A binder for this type III secretion system chaperone from Aquibium faces a mixed surface. Helices and strands present nonpolar side chains beside arginines and acids, so a nanobody must bury the former without stranding the charges. The structures and binding effects here are model predictions, and experiments might disagree.

Target: MSNAHHLFSILAEAAGDRSLSLGRDGQASIPIGRDLTVHVTQVDDRALELSVRIPQLDRPDRAAMIEILEVNAAASPREAGSLALDGHEVIYRERWIAGDMRPDVAGRRYDALMALARRWRGGGAADLLERARRRREADARPPAWSEEPPLDEDGEPVNAEPVMIRI

Starting nanobody: EVQLVESGGGLVQAGGSLRLFCAASGFTVDGANIAWLRQAPGKRREWVALISDEYPPLYADSVKDRFTISRDNAKNTVSLQMNSLKPEDTAIYFCARNLQGSLRLWGQGTQVTVSS

Backbone model:
Amino acid sequence: MSNAHHLFSILAEAAGDRSLSLGRDGQASIPIGRDLTVHVTQVDDRALELSVRIPQLDRPDRAAMIEILEVNAAASPREAGSLALDGHEVIYRERWIAGDMRPDVAGRRYDALMALARRWRGGGAADLLERARRRREADARPPAWSEEPPLDEDGEPVNAEPVMIRI
Amino acid sequence: EVQLVESGGGLVQAGGSLRLFCAASGFTVDGANIAWLRQAPGKRREWVALISDEYPPLYADSVKDRFTISRDNAKNTVSLQMNSLKPEDTAIYFCARNLQGSLRLWGQGTQVTVSS
């Protein structure tokens, strides 16, 4: 029995279902209610990777990618996980290492993962996408020194739009 | 086994240049998302550059116009050309596959030291 299979038994206890097991391919899926699934992948003989999809962030555009990079870079070293891409899907994931995961620690880490996943799916994704929208708008605007075009006698802007001059 | 190995770091005078390399094994860099990150002593890790198929290369504001990320599919490497280096660029530099490497950088990285 590998350390990763023992570690999975600790995870199964934390999830409240001792009947869960890793497949022969080193993978498992743990459904949580209707809307959430924890995916588990064995990464080596001592480690599991737990992940949850954040479908609102799928196929991120350039601005969303920058916001994801900013979130991950700002993450505390104490945070267990980070955002990542799996193909064109965005996931939140963390790594569990054998020896680090006593049953009481594992229970708290599992509960924290659930809470974090729900926060991402509930409002965190929307906040990130709003920041991405603002970034797209800022990138599309002309340079600040040109953003207030002259006004005519009626208070209407005089059109100067296609030539954006930046120094 | 999937592996990324950083090299090319060293000591350089301010205003100088260095080229870092990220050698991949166990997957091809062609079509992969590869990022450079860095961490200076006592500071938070920060992203530096990203190369991908979906976007033009992305750069952090602090390195834009000075650094260039590129890939060499024949050598299965990604490189970071660093010009006009400043003391503030002093850090250990890490490459990571995709976004998944920002908290999963397990290697030693490569030290870049820029002296004034």

Numbering is sequential along each chain, without an antibody scheme. Edited residues belong to the binder and their contact partners to the target. The parent is the best design so far.

## Variant 1

The edits are P to E at position 56, N to R at 98 and R to E at 104. P56 grazes R62, N98 hydrogen-bonds to the L85 backbone, and R104 sits near the like-charged R93. Predicted affinity decreases sharply. No reliable pose emerges, leaving the cause open.

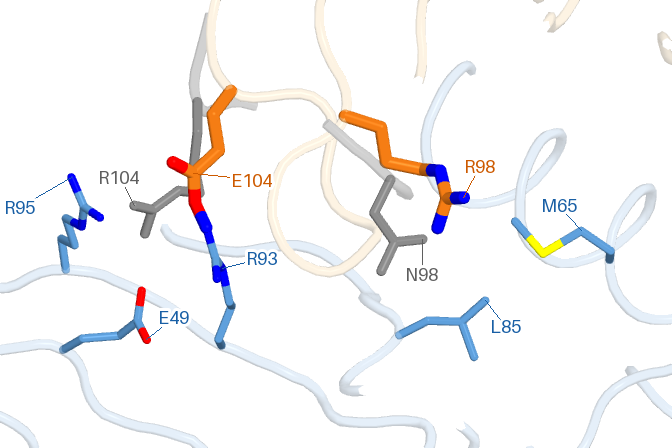
N to R at 98 and R to E at 104 near target L85 and R93, with old side chains gray, new ones orange and target residues blue. Throughout, dashed lines are the polar contacts of just the one model drawn; the text goes by what most predictions agree on, which may be fewer bonds.

## Variant 2

We change Y to I at position 55, L to V at 99, S to A at 102 and R to E at 104. Y55 packs on P60 through R62 and M65, and L99 on M65, L69, A84 and L85. S102 is free, and R104 neighbors R93. This is a poorer predicted binder, with an uncertain pose. Smaller side chains may cost packing.

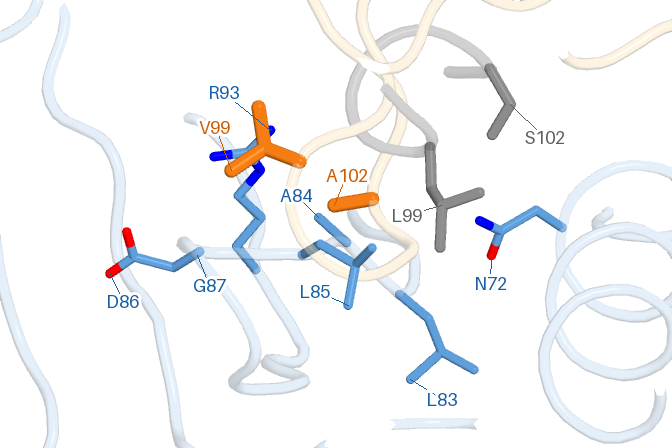
L to V at 99 and S to A at 102, with target A84, L85 and R93.

## Variant 3

CDR2 takes P to I at position 57 and L to V at 58. P57 brushes R62, while L58 rests on R62 and I66. The predicted effect is strongly negative. No dependable pose forms, perhaps because the loop changes shape.

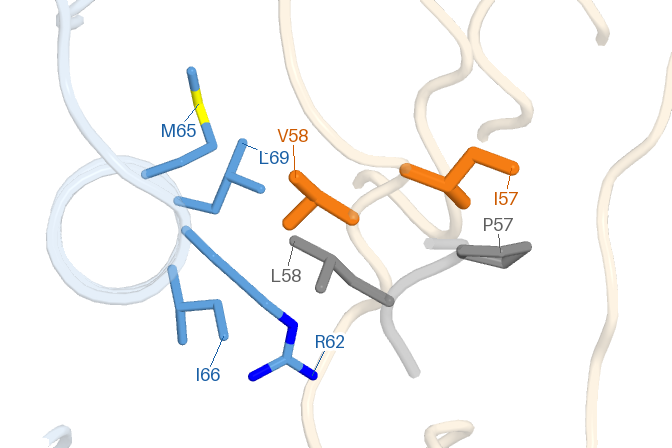
P to I at 57 and L to V at 58, with target R62 and I66.

## Variant 4

Y to K at position 55, L to E at 58 and L to R at 103 replace residues packing on M65, I66 and G81, respectively, among others. They are predicted to weaken binding greatly. The pose is unresolved, but charges probably suit these packing sites poorly.

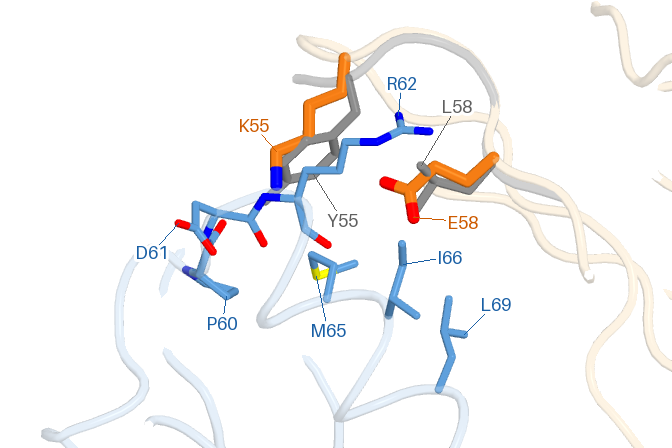
Y to K at 55 and L to E at 58, with target R62, M65 and I66.

## Variant 5

Next come Y to R at position 55, L to F at 99, S to T at 102 and R to T at 104. Y55 and L99 both touch M65, S102 is free, and R104 lies near R93. The set is computed to be highly unfavorable, without a trustworthy pose. R55 might repel target R62.

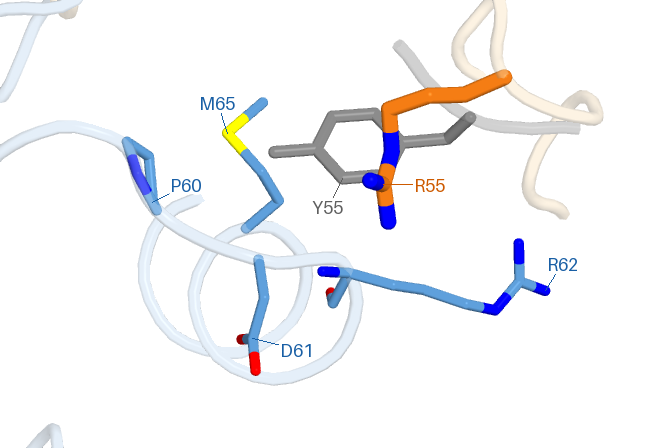
Y to R at 55, with target P60, D61, R62 and M65.

## Variant 6

CDR3 receives Q to G at position 100 and G to L at 101. Q100 hydrogen-bonds to R93, and G101 has no steady partner. Predicted affinity increases, and this becomes the parent.

Both new residues touch the target only lightly, around S82. However, binder L37 now packs on A73, and binder R45 hydrogen-bonds to the A73 and A75 backbones. The loop edits may let the framework settle closer.

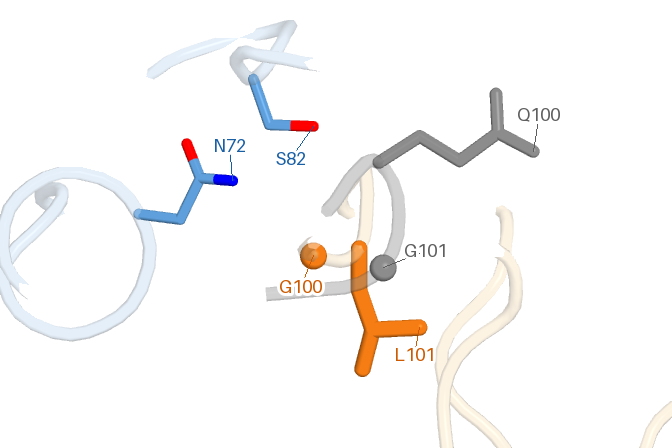
Q to G at 100 and G to L at 101, with target N72 and S82.

## Variant 7

We try L to R at position 50 and L to P at 103, where the leucines pack on L69 and P77. The result is a much poorer predicted binder with no clear pose. A charge against L69 is plausibly costly, and proline may distort CDR3.

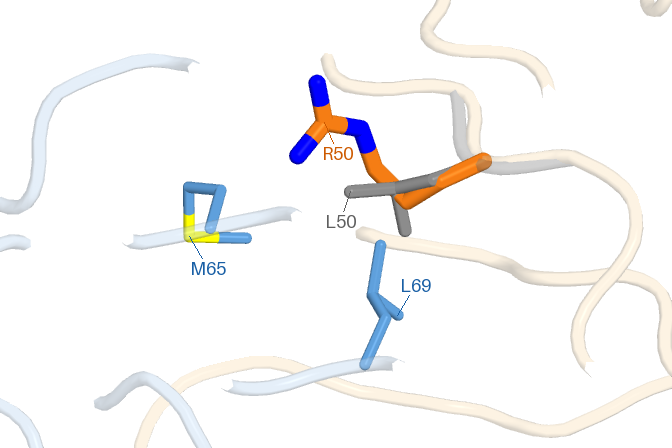
L to R at 50, with target M65 and L69.

## Variant 8

The edits are G to S at position 31, Y to I at 55 and N to V at 98. G31 is free, while Y55 and N98 hydrogen-bond to the P60 and L85 backbones. The predicted effect is negative. The binder adopts a different pose in which none of the three makes steady contact. Losing both hydrogen bonds may unseat this parent.

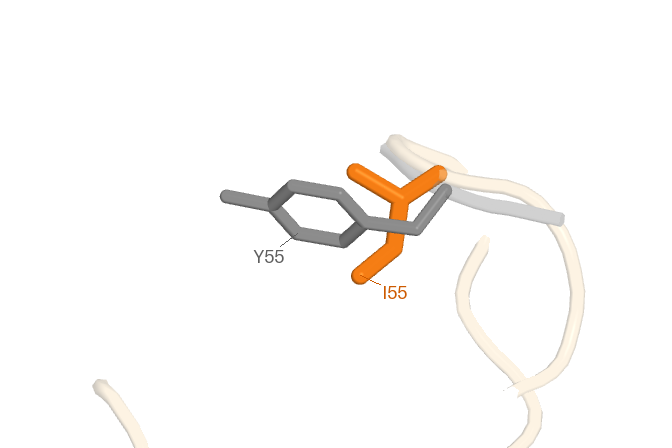
Y to I at 55, with no target residue near enough to draw.

## Variant 9

N to R at position 98 joins R to E at 104. N98 holds the L85 backbone, and in this parent R104 forms a salt bridge with target D100. Predicted affinity decreases steeply, and no pose is credible. Arginine may be too bulky beside L85, while E104 could repel that aspartate.

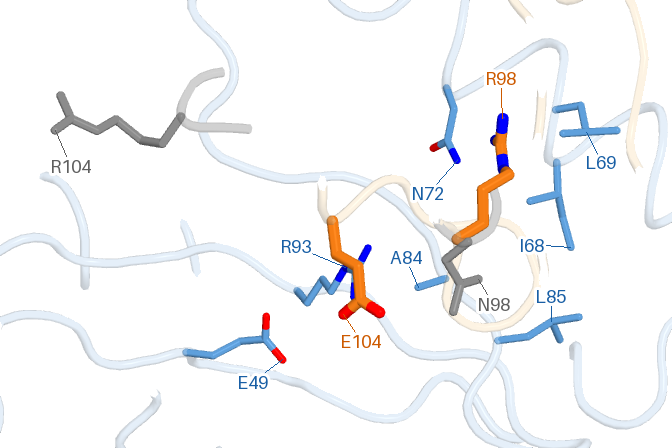
N to R at 98 and R to E at 104, with target E49, L85 and R93.

## Variant 10

We combine L to Q at position 58, N to K at 98, L to T at 101 and R to G at 104. The old residues touch R62, L85, S82 and target D100, respectively. This is predicted to weaken binding severely. No reliable pose explains why, though a long cation at 98 is again a suspect.

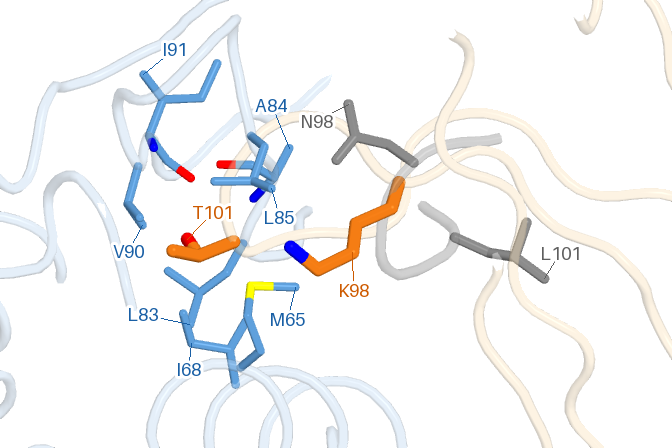
N to K at 98 and L to T at 101, with target M65, A84 and L85.

## Variant 11

Here we have N to D at position 33, G to H at 100 and S to G at 102. N33 skims L85, while G100 and S102 brush S82 and its surroundings. The combination is computed to be very unfavorable. The pose is uncertain, but histidine may crowd the target strand.

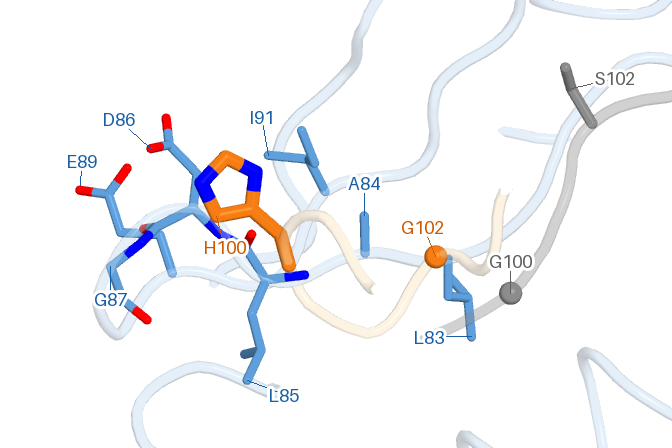
G to H at 100 and S to G at 102, with target L83, A84 and L85.

## Variant 12

The edits are L to P at position 50, R to N at 97, G to F at 100 and R to A at 104. L50 packs on L69, the R97 backbone bonds to R93, G100 grazes L83, and R104 pairs with target D100. Predicted affinity decreases.

P50 keeps its L69 contact, but N97 and F100 only brush R93, and A104 has no partner. Binder L99 also leaves M65 and A84. These losses probably outweigh new contacts around L85 and G87.

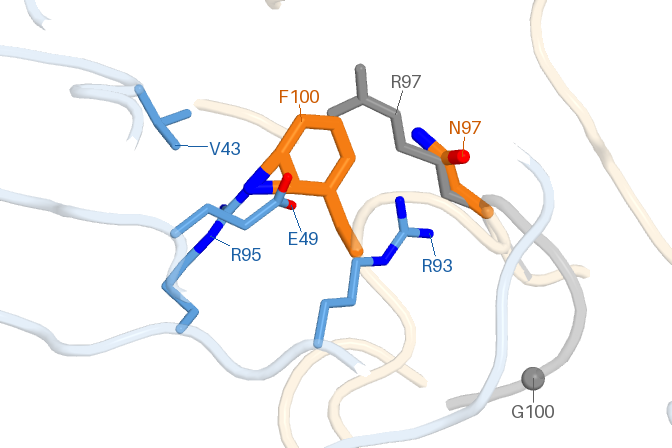
G to F at 100 and R to N at 97, with target E49, R93 and R95.

## Variant 13

We change N to V at position 98, S to A at 102 and L to F at 103. N98 bonds to the L85 backbone, S102 grazes A80 and S82, and L103 packs on P77. This is a better predicted binder and the new parent.

The pose shifts. V98 is free and A102 touches lightly, but F103 covers L69, N72 and A73. Binder G100 now bonds backbone to backbone with L85, binder L101 reaches M65, and binder D61 pairs with R135. This arrangement apparently repays the hydrogen bonds lost by binder W47, Y55 and N98, though no single edit can be credited.

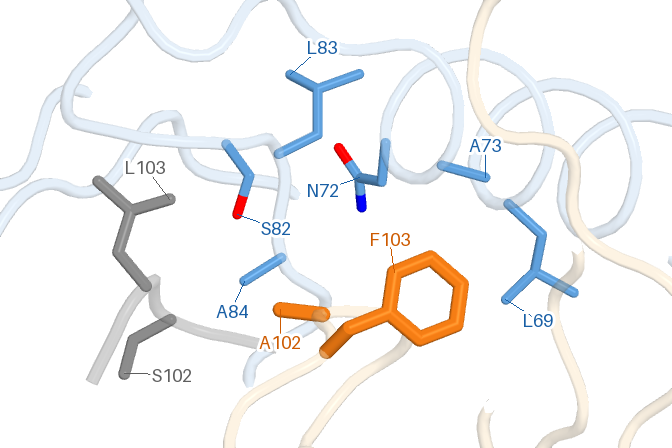
L to F at 103 and S to A at 102, with target L69, N72 and A73.

## Variant 14

Next are L to F at position 50, L to I at 99 and L to A at 101. L50 touches L69, L99 grazes R93, and L101 nestles among M65, I68, L69 and L85. The predicted effect is negative. F50 adds M65 and the I99 backbone bonds to R93, but A101 packs only on M65. Underfilling that nonpolar hollow is the likely cost.

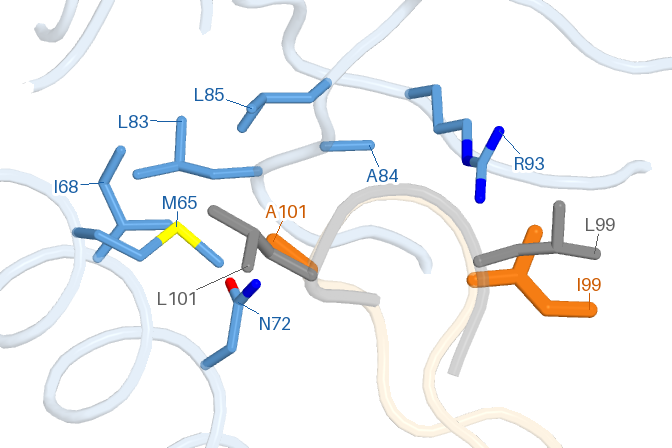
L to A at 101 and L to I at 99, with target M65, I68, L85 and R93.

## Variant 15

The edits are D to N at position 53, Y to I at 55, L to D at 99 and R to E at 104. D53 is free, Y55 packs on M65, and L99 brushes R93. R104 pairs with E49 but lies near R93 and R95. The set is predicted to strengthen binding and is carried forward.

D99 forms a salt bridge with R93, while N53 and E104 are free and I55 only skims M65. Better charge matching is the likely gain. The edits at 55 and 104 also appeared in poorer variants, so their effects may depend on pose and accompanying edits.

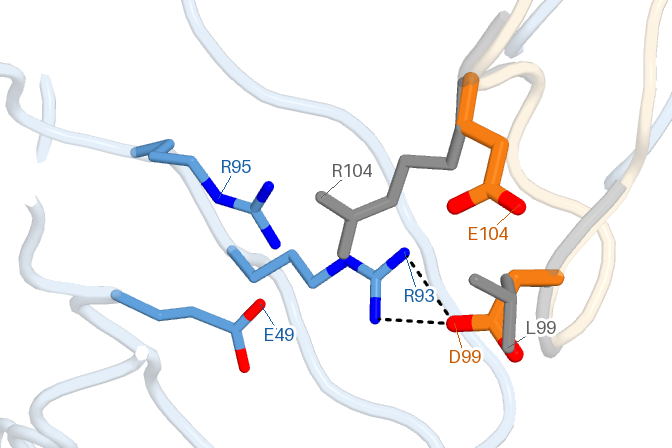
R to E at 104 and L to D at 99, with target E49, R93 and R95.

## Variant 16

We try I to P at position 55, D to F at 99 and L to V at 101. I55 grazes M65, D99 pairs with R93, and L101 fills the hollow. Predicted affinity decreases greatly.

P55 and F99 lack steady contacts, though V101 stays in the hollow. Binder E104 takes over R93, but binder G100 loses its bond to L85. That loss and the missing aspartate probably both matter.

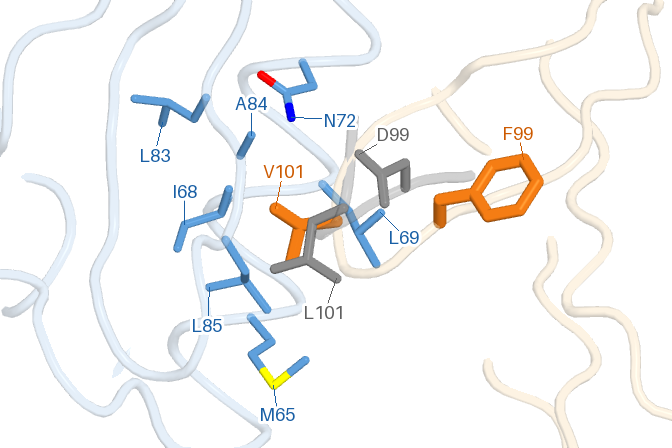
L to V at 101 and D to F at 99, with target M65, I68, L69 and L85.

## Variant 17

The edits are T to S at position 28, G to S at 31, A to N at 32 and P to D at 56. None of the old residues makes steady contact. Predicted affinity is essentially unchanged, and the parent stays. D56 merely brushes R62 and the others remain free, which likely explains the indifference.

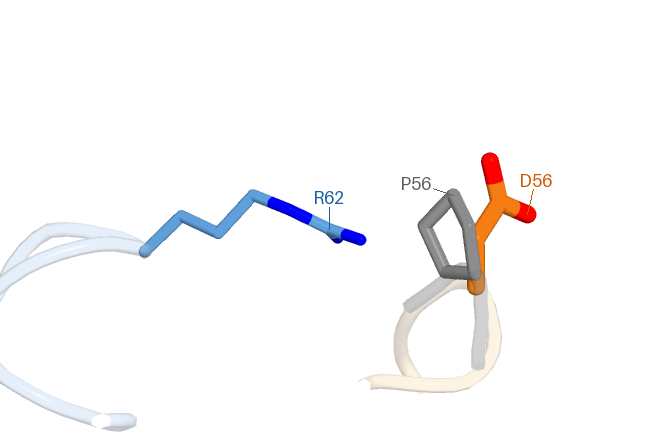
P to D at 56, with target R62.

## What this target wants

The best design is variant 15, which also carries the edits of variants 6 and 13. It has a confidently modelled interface and is a far better predicted binder than the start.

Final nanobody: EVQLVESGGGLVQAGGSLRLFCAASGFTVDGANIAWLRQAPGKRREWVALISNEIPPLYADSVKDRFTISRDNAKNTVSLQMNSLKPEDTAIYFCARVDGLAFELWGQGTQVTVSS

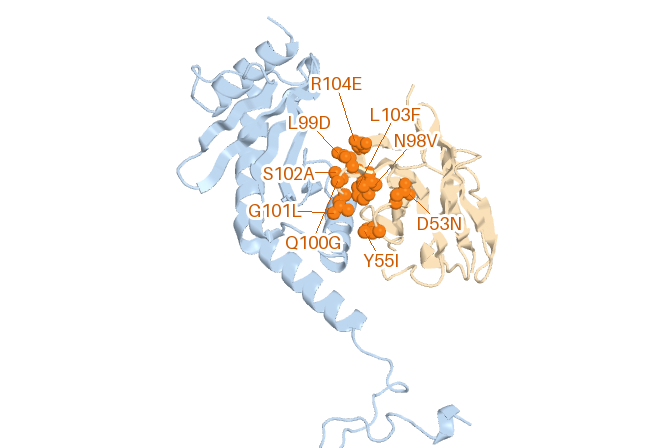
The final complex, with target pale blue, binder pale orange and side chains that differ from the start as orange spheres.

The predictions favor an interface centered on CDR3. Binder L101 fills the hollow of M65, I68, L69 and L85, and aromatic F103 covers L69, N72 and A73. Glycine at 100 bonds to the L85 backbone, and an acid at 99 meets R93. Binder L37, R44, R45 and W47 support these along the target helix, while L58 rests on R62 and D61 pairs with R135.

Although the edits were always tested in groups, the predictions argue against shrinking 101, adding bulk at 100, removing the acid at 99, or placing long cations at 50, 55 or 98.